# Tuning a minibinder against a bacteriophage CI repressor

The target is a bacteriophage CI repressor from Spirosoma, or possibly one domain of it.

Target sequence: MSPTVFLESLNSFFNLSNAILHQTHLDRKNTSVLGDMVGLSHNSVRNRYRNPKLWRISEIKVLADHYHLPTRSCTHMHNTLPDLVGYLQQLPSQERRKFERLSQVKTINMAKRLNDDWSLLDLEKIQSGFKQWVTK

Starting binder: MSLYEQAKKAFSPQQLKILRRAAPDDEAAAAKMILYMLPEKEEDRTPAQKELYKALEEFLAKRPGGEEFFKSLQ

Modelled complex:
């Protein structure tokens, strides 16, 4: 997968995720109700309202289902991330360290997070790393 | 018929609210986002959604990287 194609897929995912989260905010869902829906404590939901970048892909997928939206973008992200991490881990050491510096994320830590634990913030760091890496 | 007018036939009122709120100003970016809002399987799409999918495909095929994007949706 090329970095350009990944970045475009990521942009689509961000646009949809932000719109879903905005709609959740407009619906004024109670933190307890929302927490039960996505599997989070009251405090965790409150933290996500304060900082929407803390929302995770799996949690956004649940919200998309709630609004009867296809979860295609969430599934695509889940399926693409292992390939992305594998690509980064196979880079020559110099290139891998450059990407890690630009993204501020170690590739070994990215590999540990392959199980739906990625937040929008984690993805934003990866996006930033790729944008800077492609532009030199 | 514009892609937005075709989208009005293809989506529920709630989905249209999300679309209008989410859609970026760039037409290609908006088209890619709308593709994620369509059912993944063609047999799950309504006739209006099938027409919208075809229009999005034709629109993106005219732009750089559009065909690569469709391949990535697999």
């Amino acid at each position: 997968m090329s970095p350009t194609v990944f970045l475009e897929s990521l942009n689509s995912f961000f646009n949809l995720s932000n719109a879903i989260l905005h709609q959740t905010h407009l619906d004024r869902k109670n933190t307890s109700v929302l927490g039960d829906m996505v599997g989070l404590s009251h405090n965790s939901v409150r933290n996500r309202y304060r900082n929407p970048k803390l929302w995770r892909i799996s949690e956004i997928k649940v919200l998309a289902d709630h609004y009867h939206l296809p979860t295609r973008s969430c599934t695509h992200m889940h399926n693409t991330l292992p390939d992305l991490v594998g690509y980064l881990q196979q880079l020559p050491s110099q290139e891998r360290r450059k990407f890690e510096r630009l993204s501020q994320v170690k590739t070994i830590n990215m590999a540990k997070r392959l199980n739906d634990d990625w937040s929008l913030l984690d993805l934003e760091k990866i996006q930033s790393g790729f944008k800077q890496w492609v532009t030199k | 018929m514009s892609l937005y007018e075709q989208a009005k036939k293809a989506f529920s009122p709630q989905q249209l609210k999300i679309l209008r709120r989410a859609a970026p100003d760039d037409e290609a970016a908006a088209a890619k986002m709308i593709l994620y809002m369509l059912p993944e399987k063609e047999e799950d799409r309504t006739p209006a959604q099938k027409e919208l999918y075809k229009a999005l495909e034709e629109f993106l095929a005219k732009r750089p990287g559009g065909e690569e994007f469709f391949k990535s949706l697999q």

Nothing here was measured in a lab: every structure and every effect on binding is a model's prediction.

## Trial 1: Ile18Leu and Met37Trp

As far as binding the target goes, pairing Ile18Leu with Met37Trp is predicted to be detrimental. Ile18, on the binder's second helix, nestles among target Ala19, Gln23, Tyr67 and Leu69, while Met37, on its third helix, rests against target Leu16.

With both mutations, the model cannot place the binder reliably. Leucine branches differently and tryptophan is much bulkier, so either could spoil the fit. The starting design remains the incumbent, the best design so far and the basis for the next trial.

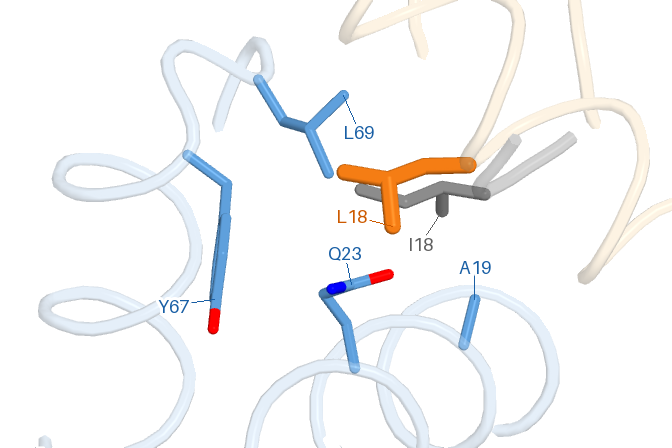
Ile18Leu, with the old side chain in gray, the new one in orange, and target Ala19, Gln23, Tyr67 and Leu69 in blue. Only one of the repeated predictions is pictured each time, with dashes for its possible hydrogen bonds; the text counts only contacts that most of the models share.

## Trial 2: Ile18Thr

Should the binder carry Ile18Thr, its affinity for the target is expected to fall. Again, no dependable binding arrangement emerges. Threonine branches near the backbone as isoleucine does, but it is shorter and carries a hydroxyl group. It probably makes a poor filling for the largely nonpolar patch around target Ala19, Tyr67 and Leu69. The incumbent keeps Ile18.

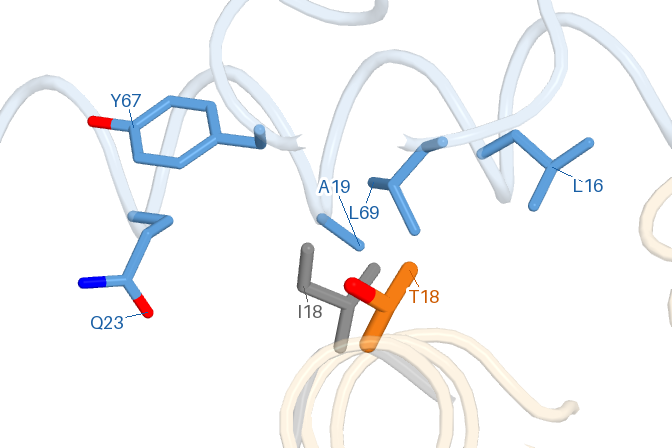
Ile18Thr among target Leu16, Ala19, Gln23, Tyr67 and Leu69.

## Trial 3: Gln14Lys and Arg21Lys

Where Gln14Lys and Arg21Lys are made together, this binder's predicted affinity climbs sharply. Both sit on helix 2. Gln14 leans on target Tyr67, and Lys14 keeps that contact, lies along target Gln23 and forms a salt bridge, a pairing of opposite charges, with target Asp27.

At binder position 21, arginine's hydrogen bonds to target His22 and Gln23 disappear, and lysine lies against Ala19 as well as His22. Nearby, binder Gln15 gains a hydrogen bond to the backbone of target Tyr67. The salt bridge is an attractive explanation, but this trial cannot divide the credit. Both lysines enter the new incumbent.

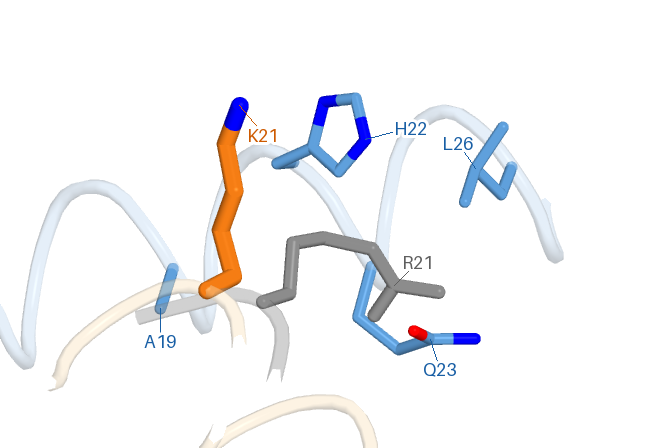
Arg21Lys beside target Ala19, His22, Gln23 and Leu26.

## Trial 4: Lys17Arg

Against the target, Lys17Arg makes for an essentially unchanged binder in the model. Either side chain at this helix 2 position only grazes target Gln23. Exchanging one long, positive residue for another at the rim plausibly gives the target little to distinguish, and the incumbent retains Lys17.

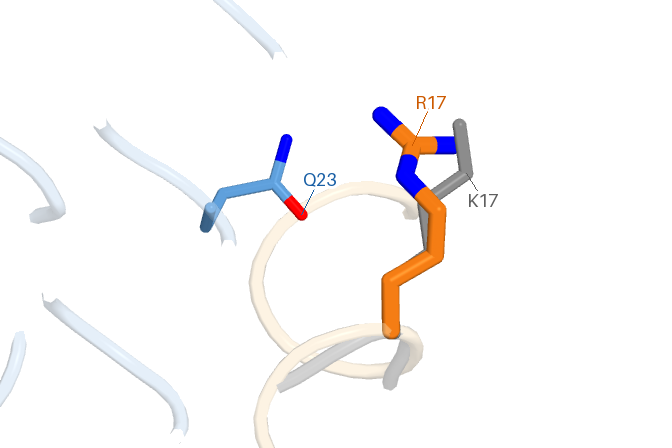
Lys17Arg next to target Gln23.

## Trial 5: Leu73Val

For predicted binding to the target, Leu73Val is beneficial. In the incumbent, Leu73 on helix 5 contacts target His76. The smaller valine meets both His76 and Arg72. Binder Tyr36 also gains contact with target Leu16 and His76, hydrogen bonding to the latter.

A shorter nonpolar side chain may let this part of the binder settle closer, so that a neighbor shares the benefit. Val73 is carried forward.

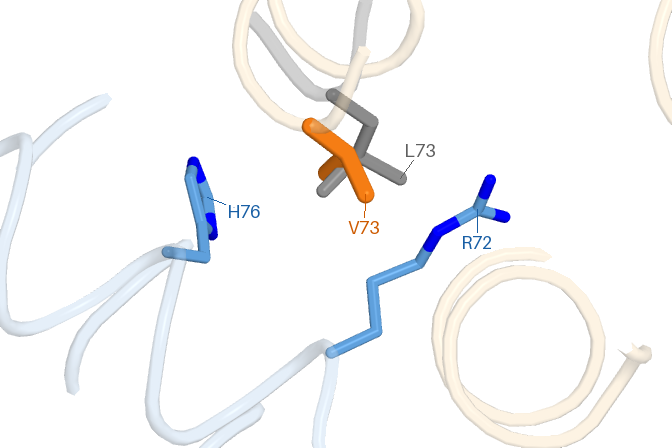
Leu73Val with target Arg72 and His76.

## Trial 6: Lys14Gly and Lys21Leu

Should the binder carry Lys14Gly and Lys21Leu, its computed affinity will fall steeply. Gly14 makes no lasting contact, giving up the salt bridge to target Asp27 and the packing against Gln23 and Tyr67. Next door, binder Gln15 loses its hydrogen bonds to the backbone of target Tyr67 and His68.

Leu21 still lies against target Ala19 and His22. Suspicion therefore falls on glycine, which also tends to destabilize helices, though leucine cannot be cleared. Neither mutation is kept.

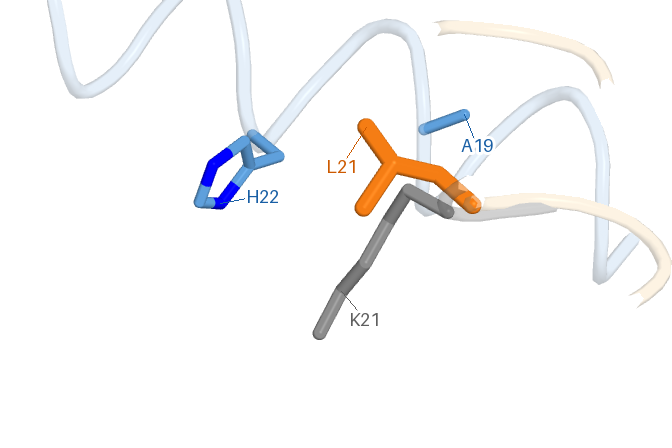
Lys21Leu facing target Ala19 and His22.

## Trial 7: Ala22Leu

Where Ala22Leu is made, modelled affinity drops a long way. Binder Ala22, on helix 2, brushes target Asn15, Leu16 and Ala19, and with leucine there the model finds no convincing complex. Light contact need not mean spare room: alanine may suit this spot because the helices pass too close for anything much larger. Ala22 stays.

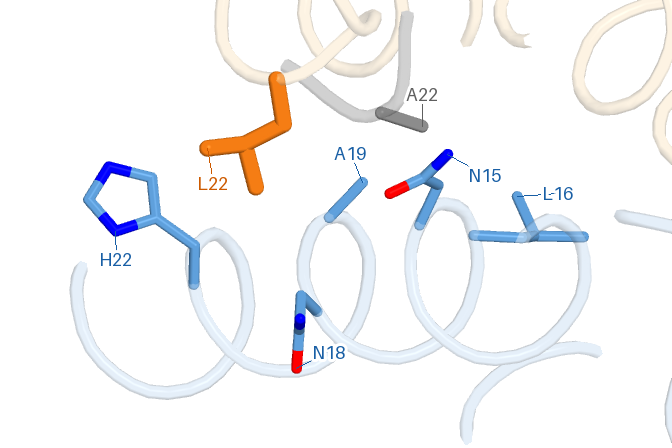
Ala22Leu near target Asn15, Leu16, Asn18, Ala19 and His22.

## Trial 8: Lys21Arg and Met33Asn

Against the target, Lys21Arg with Met33Asn is predicted to make a far worse binder. Arg21 keeps lysine's packing partners and adds hydrogen bonds to target His22 and Gln23. Asn33, on helix 3, retains methionine's contacts with target Ser12 and Leu16 and adds a hydrogen bond to Ser12.

Elsewhere, however, binder Lys14 loses its salt bridge to target Asp27, and binder Gln15 its bond to the backbone of target Tyr67. The local gains may come at the expense of how helix 2 sits. The incumbent stands.

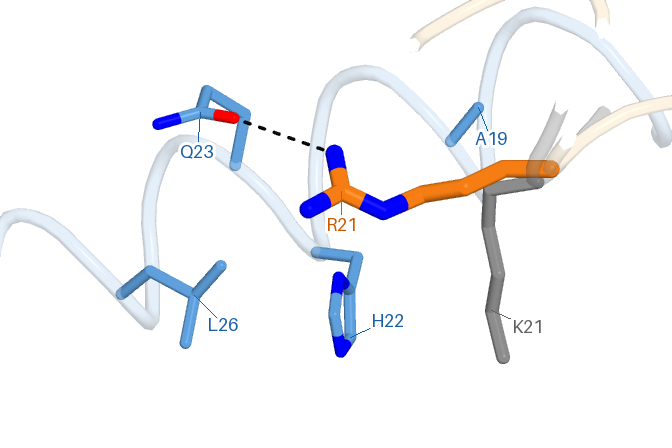
Lys21Arg alongside target Ala19, His22, Gln23 and Leu26.

## Trial 9: Gln74Phe

As far as computed binding goes, Gln74Phe is detrimental. The binder's last residue goes from skimming target Arg72 to resting against it, but binder Tyr36 loses its contact with target Leu16 and its hydrogen bond to target His76. Accommodating an aromatic ring on the tail may disturb more useful interactions nearby. Gln74 remains.

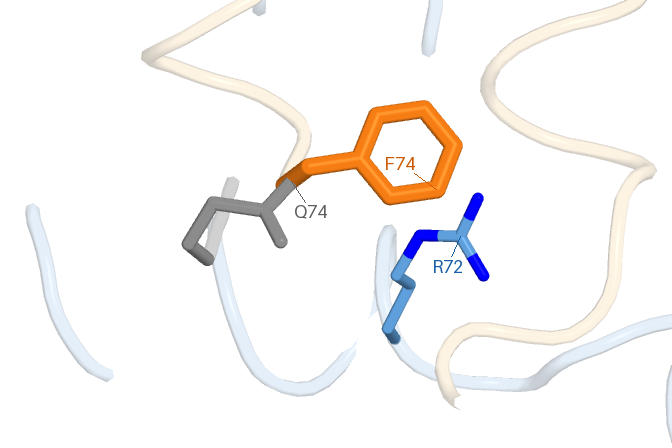
Gln74Phe beside target Arg72.

## Trial 10: Lys21Arg

Should the binder carry Lys21Arg alone, its affinity is predicted to fall markedly. Arginine keeps the contacts with target Ala19 and His22 and adds a hydrogen bond to His22, so the contacts do not explain the loss.

This trial does isolate a preference for lysine over arginine, suggesting that Arg21Lys contributes to the gain in trial 3. It also means that trial 8 cannot be blamed simply on Asn33. The incumbent keeps Lys21.

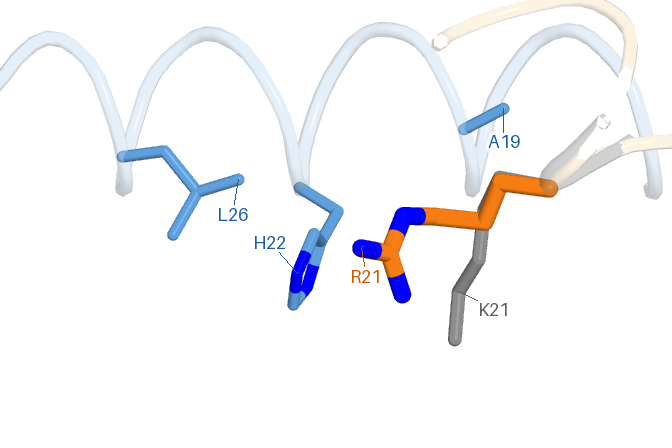
Lys21Arg with target Ala19, His22 and Leu26.

## Trial 11: Glu40Asp

Where Glu40Asp is made, this binder's expected affinity slips. Glu40, in a binder loop, lies against target Arg72. Aspartate keeps that contact and adds a salt bridge and a hydrogen bond from its own backbone to the same arginine.

Those additions look favorable and leave the result unexplained. Perhaps the shorter side chain engages only at some cost to the loop's shape. Glu40 is retained.

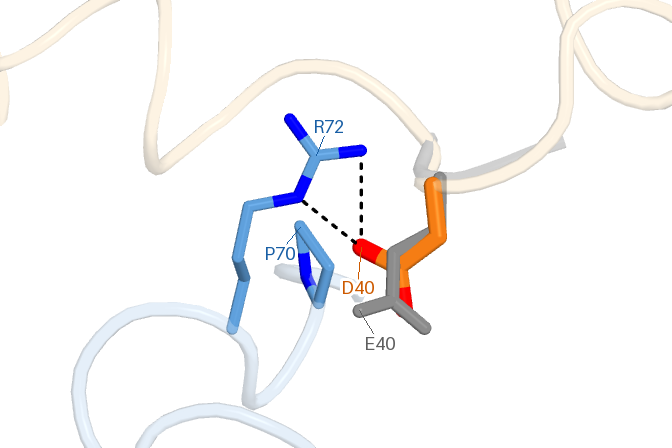
Glu40Asp near target Pro70 and Arg72.

## Trial 12: Ala22Met

Against the target, Ala22Met makes for a much worse binder in the model. Alanine's light contacts with target Asn15, Leu16 and Ala19 give way to a complex too uncertain to interpret. Methionine is unbranched and flexible, yet it fares like leucine, strengthening the inference that size is the problem. The incumbent is unchanged.

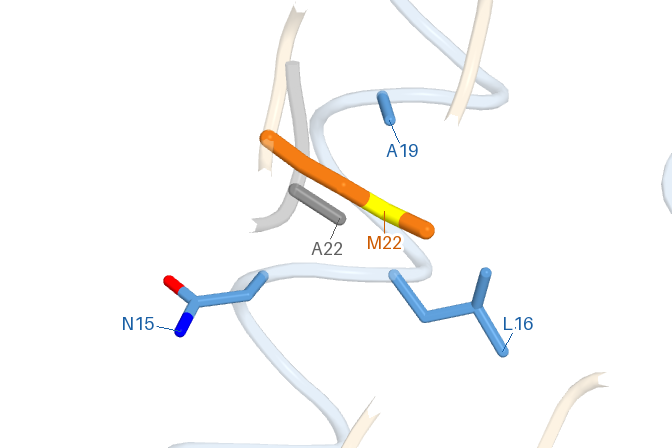
Ala22Met facing target Asn15, Leu16 and Ala19.

## Trial 13: Glu40Phe and Arg45Lys

For binding the target, Glu40Phe with Arg45Lys is predicted to be strongly detrimental. Phe40 still contacts target Arg72 and hydrogen bonds to it through the binder's backbone, while Lys45, like the arginine it replaces, holds a positive charge near that positive target residue.

Removing glutamate may leave this repulsion uncompensated. Binder Tyr36 also loses its contact with target Leu16 and its bond to target His76. The mutations' separate effects are unknown, and both are dropped.

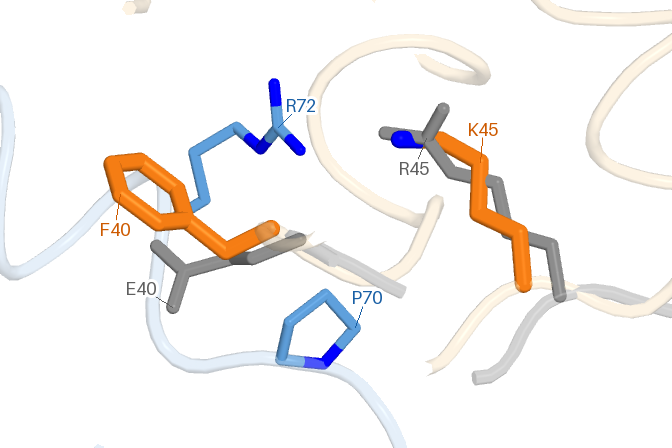
Glu40Phe and Arg45Lys with target Pro70 and Arg72.

## Trial 14: Leu38Lys

Should the binder carry Leu38Lys, its modelled affinity will fall heavily. Before and after, this loop residue has only glancing contact with target Pro70 and Arg72. Losses appear elsewhere, including the hydrogen bond from the backbone of binder Leu35 to target Arg72 and the contact between binder Tyr36 and target Leu16.

Another positive charge near the target's arginine may be unwelcome, or leucine may help hold the loop in shape. Leu38 stays.

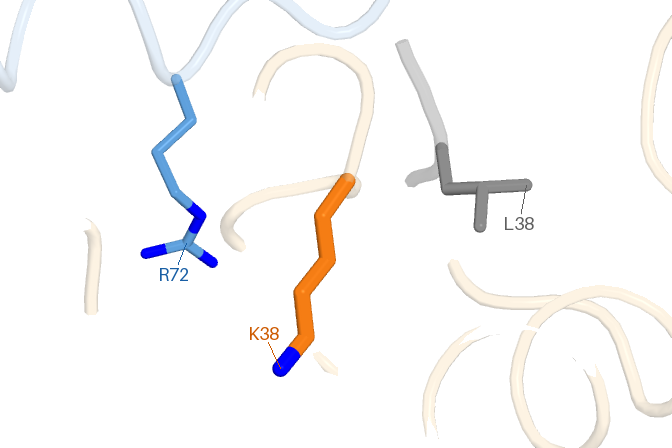
Leu38Lys next to target Arg72.

## Trial 15: Met33Gln

Where Met33Gln is made, this binder's predicted affinity climbs. Methionine rests against target Ser12 and Leu16. Glutamine preserves the Leu16 contact and hydrogen bonds to the backbone of Ser12.

With a similar reach and a polar tip, glutamine seems well matched to a surface that offers a greasy side chain beside an accessible backbone group. Gln33 joins the incumbent.

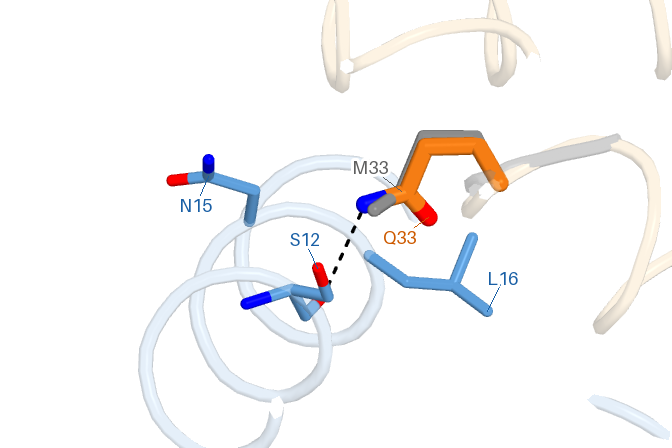
Met33Gln among target Ser12, Asn15 and Leu16.

## Trial 16: Phe69Ser and Ser72Val

Against the target, Phe69Ser with Ser72Val is expected to make a far worse binder. On helix 5, Phe69 spreads across target Val5, Ser9, Ser12 and His76, whereas serine there holds no consistent contact. Binder Ser72 hydrogen bonds to target His76, but valine has no hydroxyl and merely brushes target Glu8.

Binder Tyr36 loses its own bond to target His76 too. The missing ring and the missing hydrogen bonds could each matter, and neither mutation is adopted.

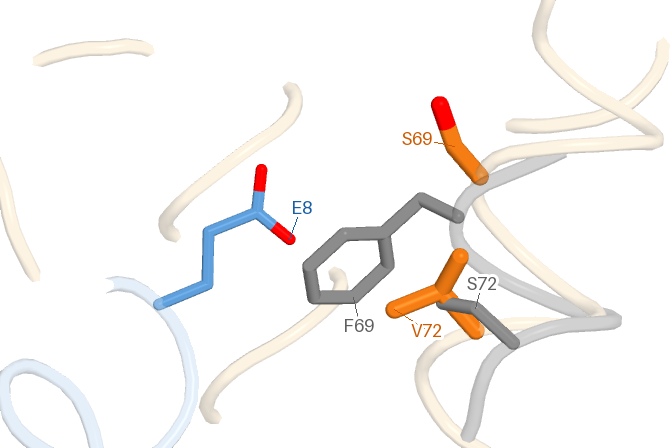
Phe69Ser and Ser72Val near target Glu8, with the old binder overlaid on the new pose.

## Trial 17: Glu40Asp

As far as predicted binding goes, Glu40Asp is severely detrimental in the incumbent that now carries Gln33. Glu40 lies against target Pro70 and Arg72. Aspartate forms hydrogen bonds with target Thr71 and Arg72 and a salt bridge to Arg72, but the binder shifts on the target.

Binder Lys14 loses its hold on target Gln23, Asp27 and Tyr67. A closer grip at the loop may thus cost contacts on helix 2, although that would not account for the milder loss in trial 11. Glu40 stays.

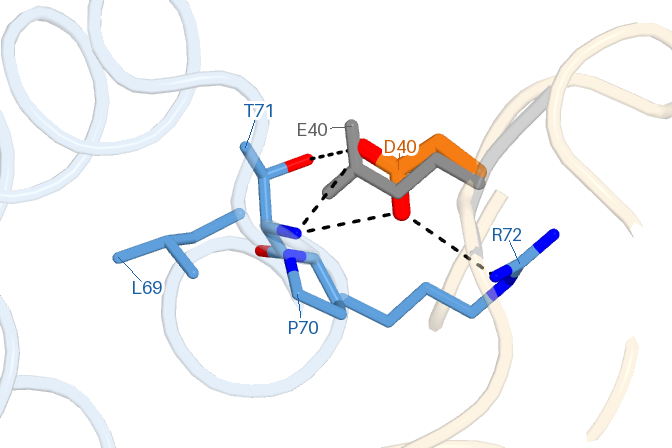
Glu40Asp with target Leu69, Pro70, Thr71 and Arg72, with the old binder overlaid on the new pose.

## The final design

The best design overall is the incumbent from trial 15. It carries Gln14Lys, Arg21Lys, Met33Gln and Leu73Val, has a confidently modelled interface, and is predicted to bind far better than the starting design.

Final binder: MSLYEQAKKAFSPKQLKILRKAAPDDEAAAAKQILYMLPEKEEDRTPAQKELYKALEEFLAKRPGGEEFFKSVQ

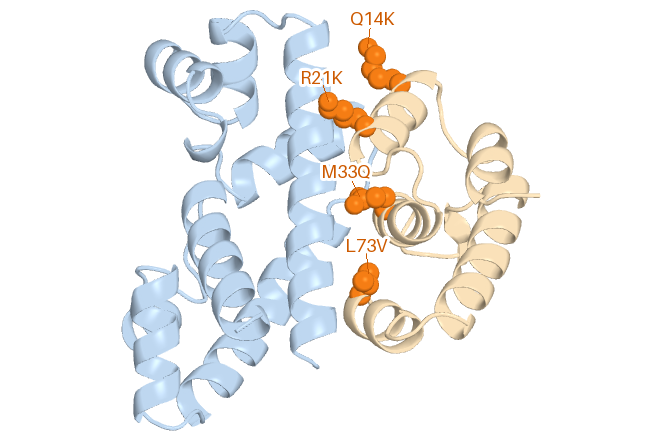
The final complex, with the target in pale blue, the binder in pale orange and the side chains that differ from the start as orange spheres.

## What this target wants from a binder

On binder helix 2, the predictions favor Lys14 reaching target Asp27, Gln15 bonding to the backbone of target Tyr67 and His68, and nonpolar Ile18 filling the patch between target Ala19 and Leu69. They prefer lysine to arginine at binder position 21, and a small alanine at 22.

On helix 3, they favor the polar tip of Gln33 at the backbone of target Ser12, with binder Tyr36 and Met37 covering target Leu16 and binder Lys32 pairing with target Glu8. On helix 5, aromatic Phe69, hydrogen-bonding Ser72 and compact Val73 gather around target His76. Near target Arg72, the binder's loop does best with Leu38 and the longer acidic side chain of Glu40.

The predictions discourage bulk at binder position 22, threonine at 18, lysine at 38 and phenylalanine at 74. They also argue against judging a mutation by its own new bonds: Arg21 and Asp40 both add polar contacts, yet both lower the binder's predicted affinity.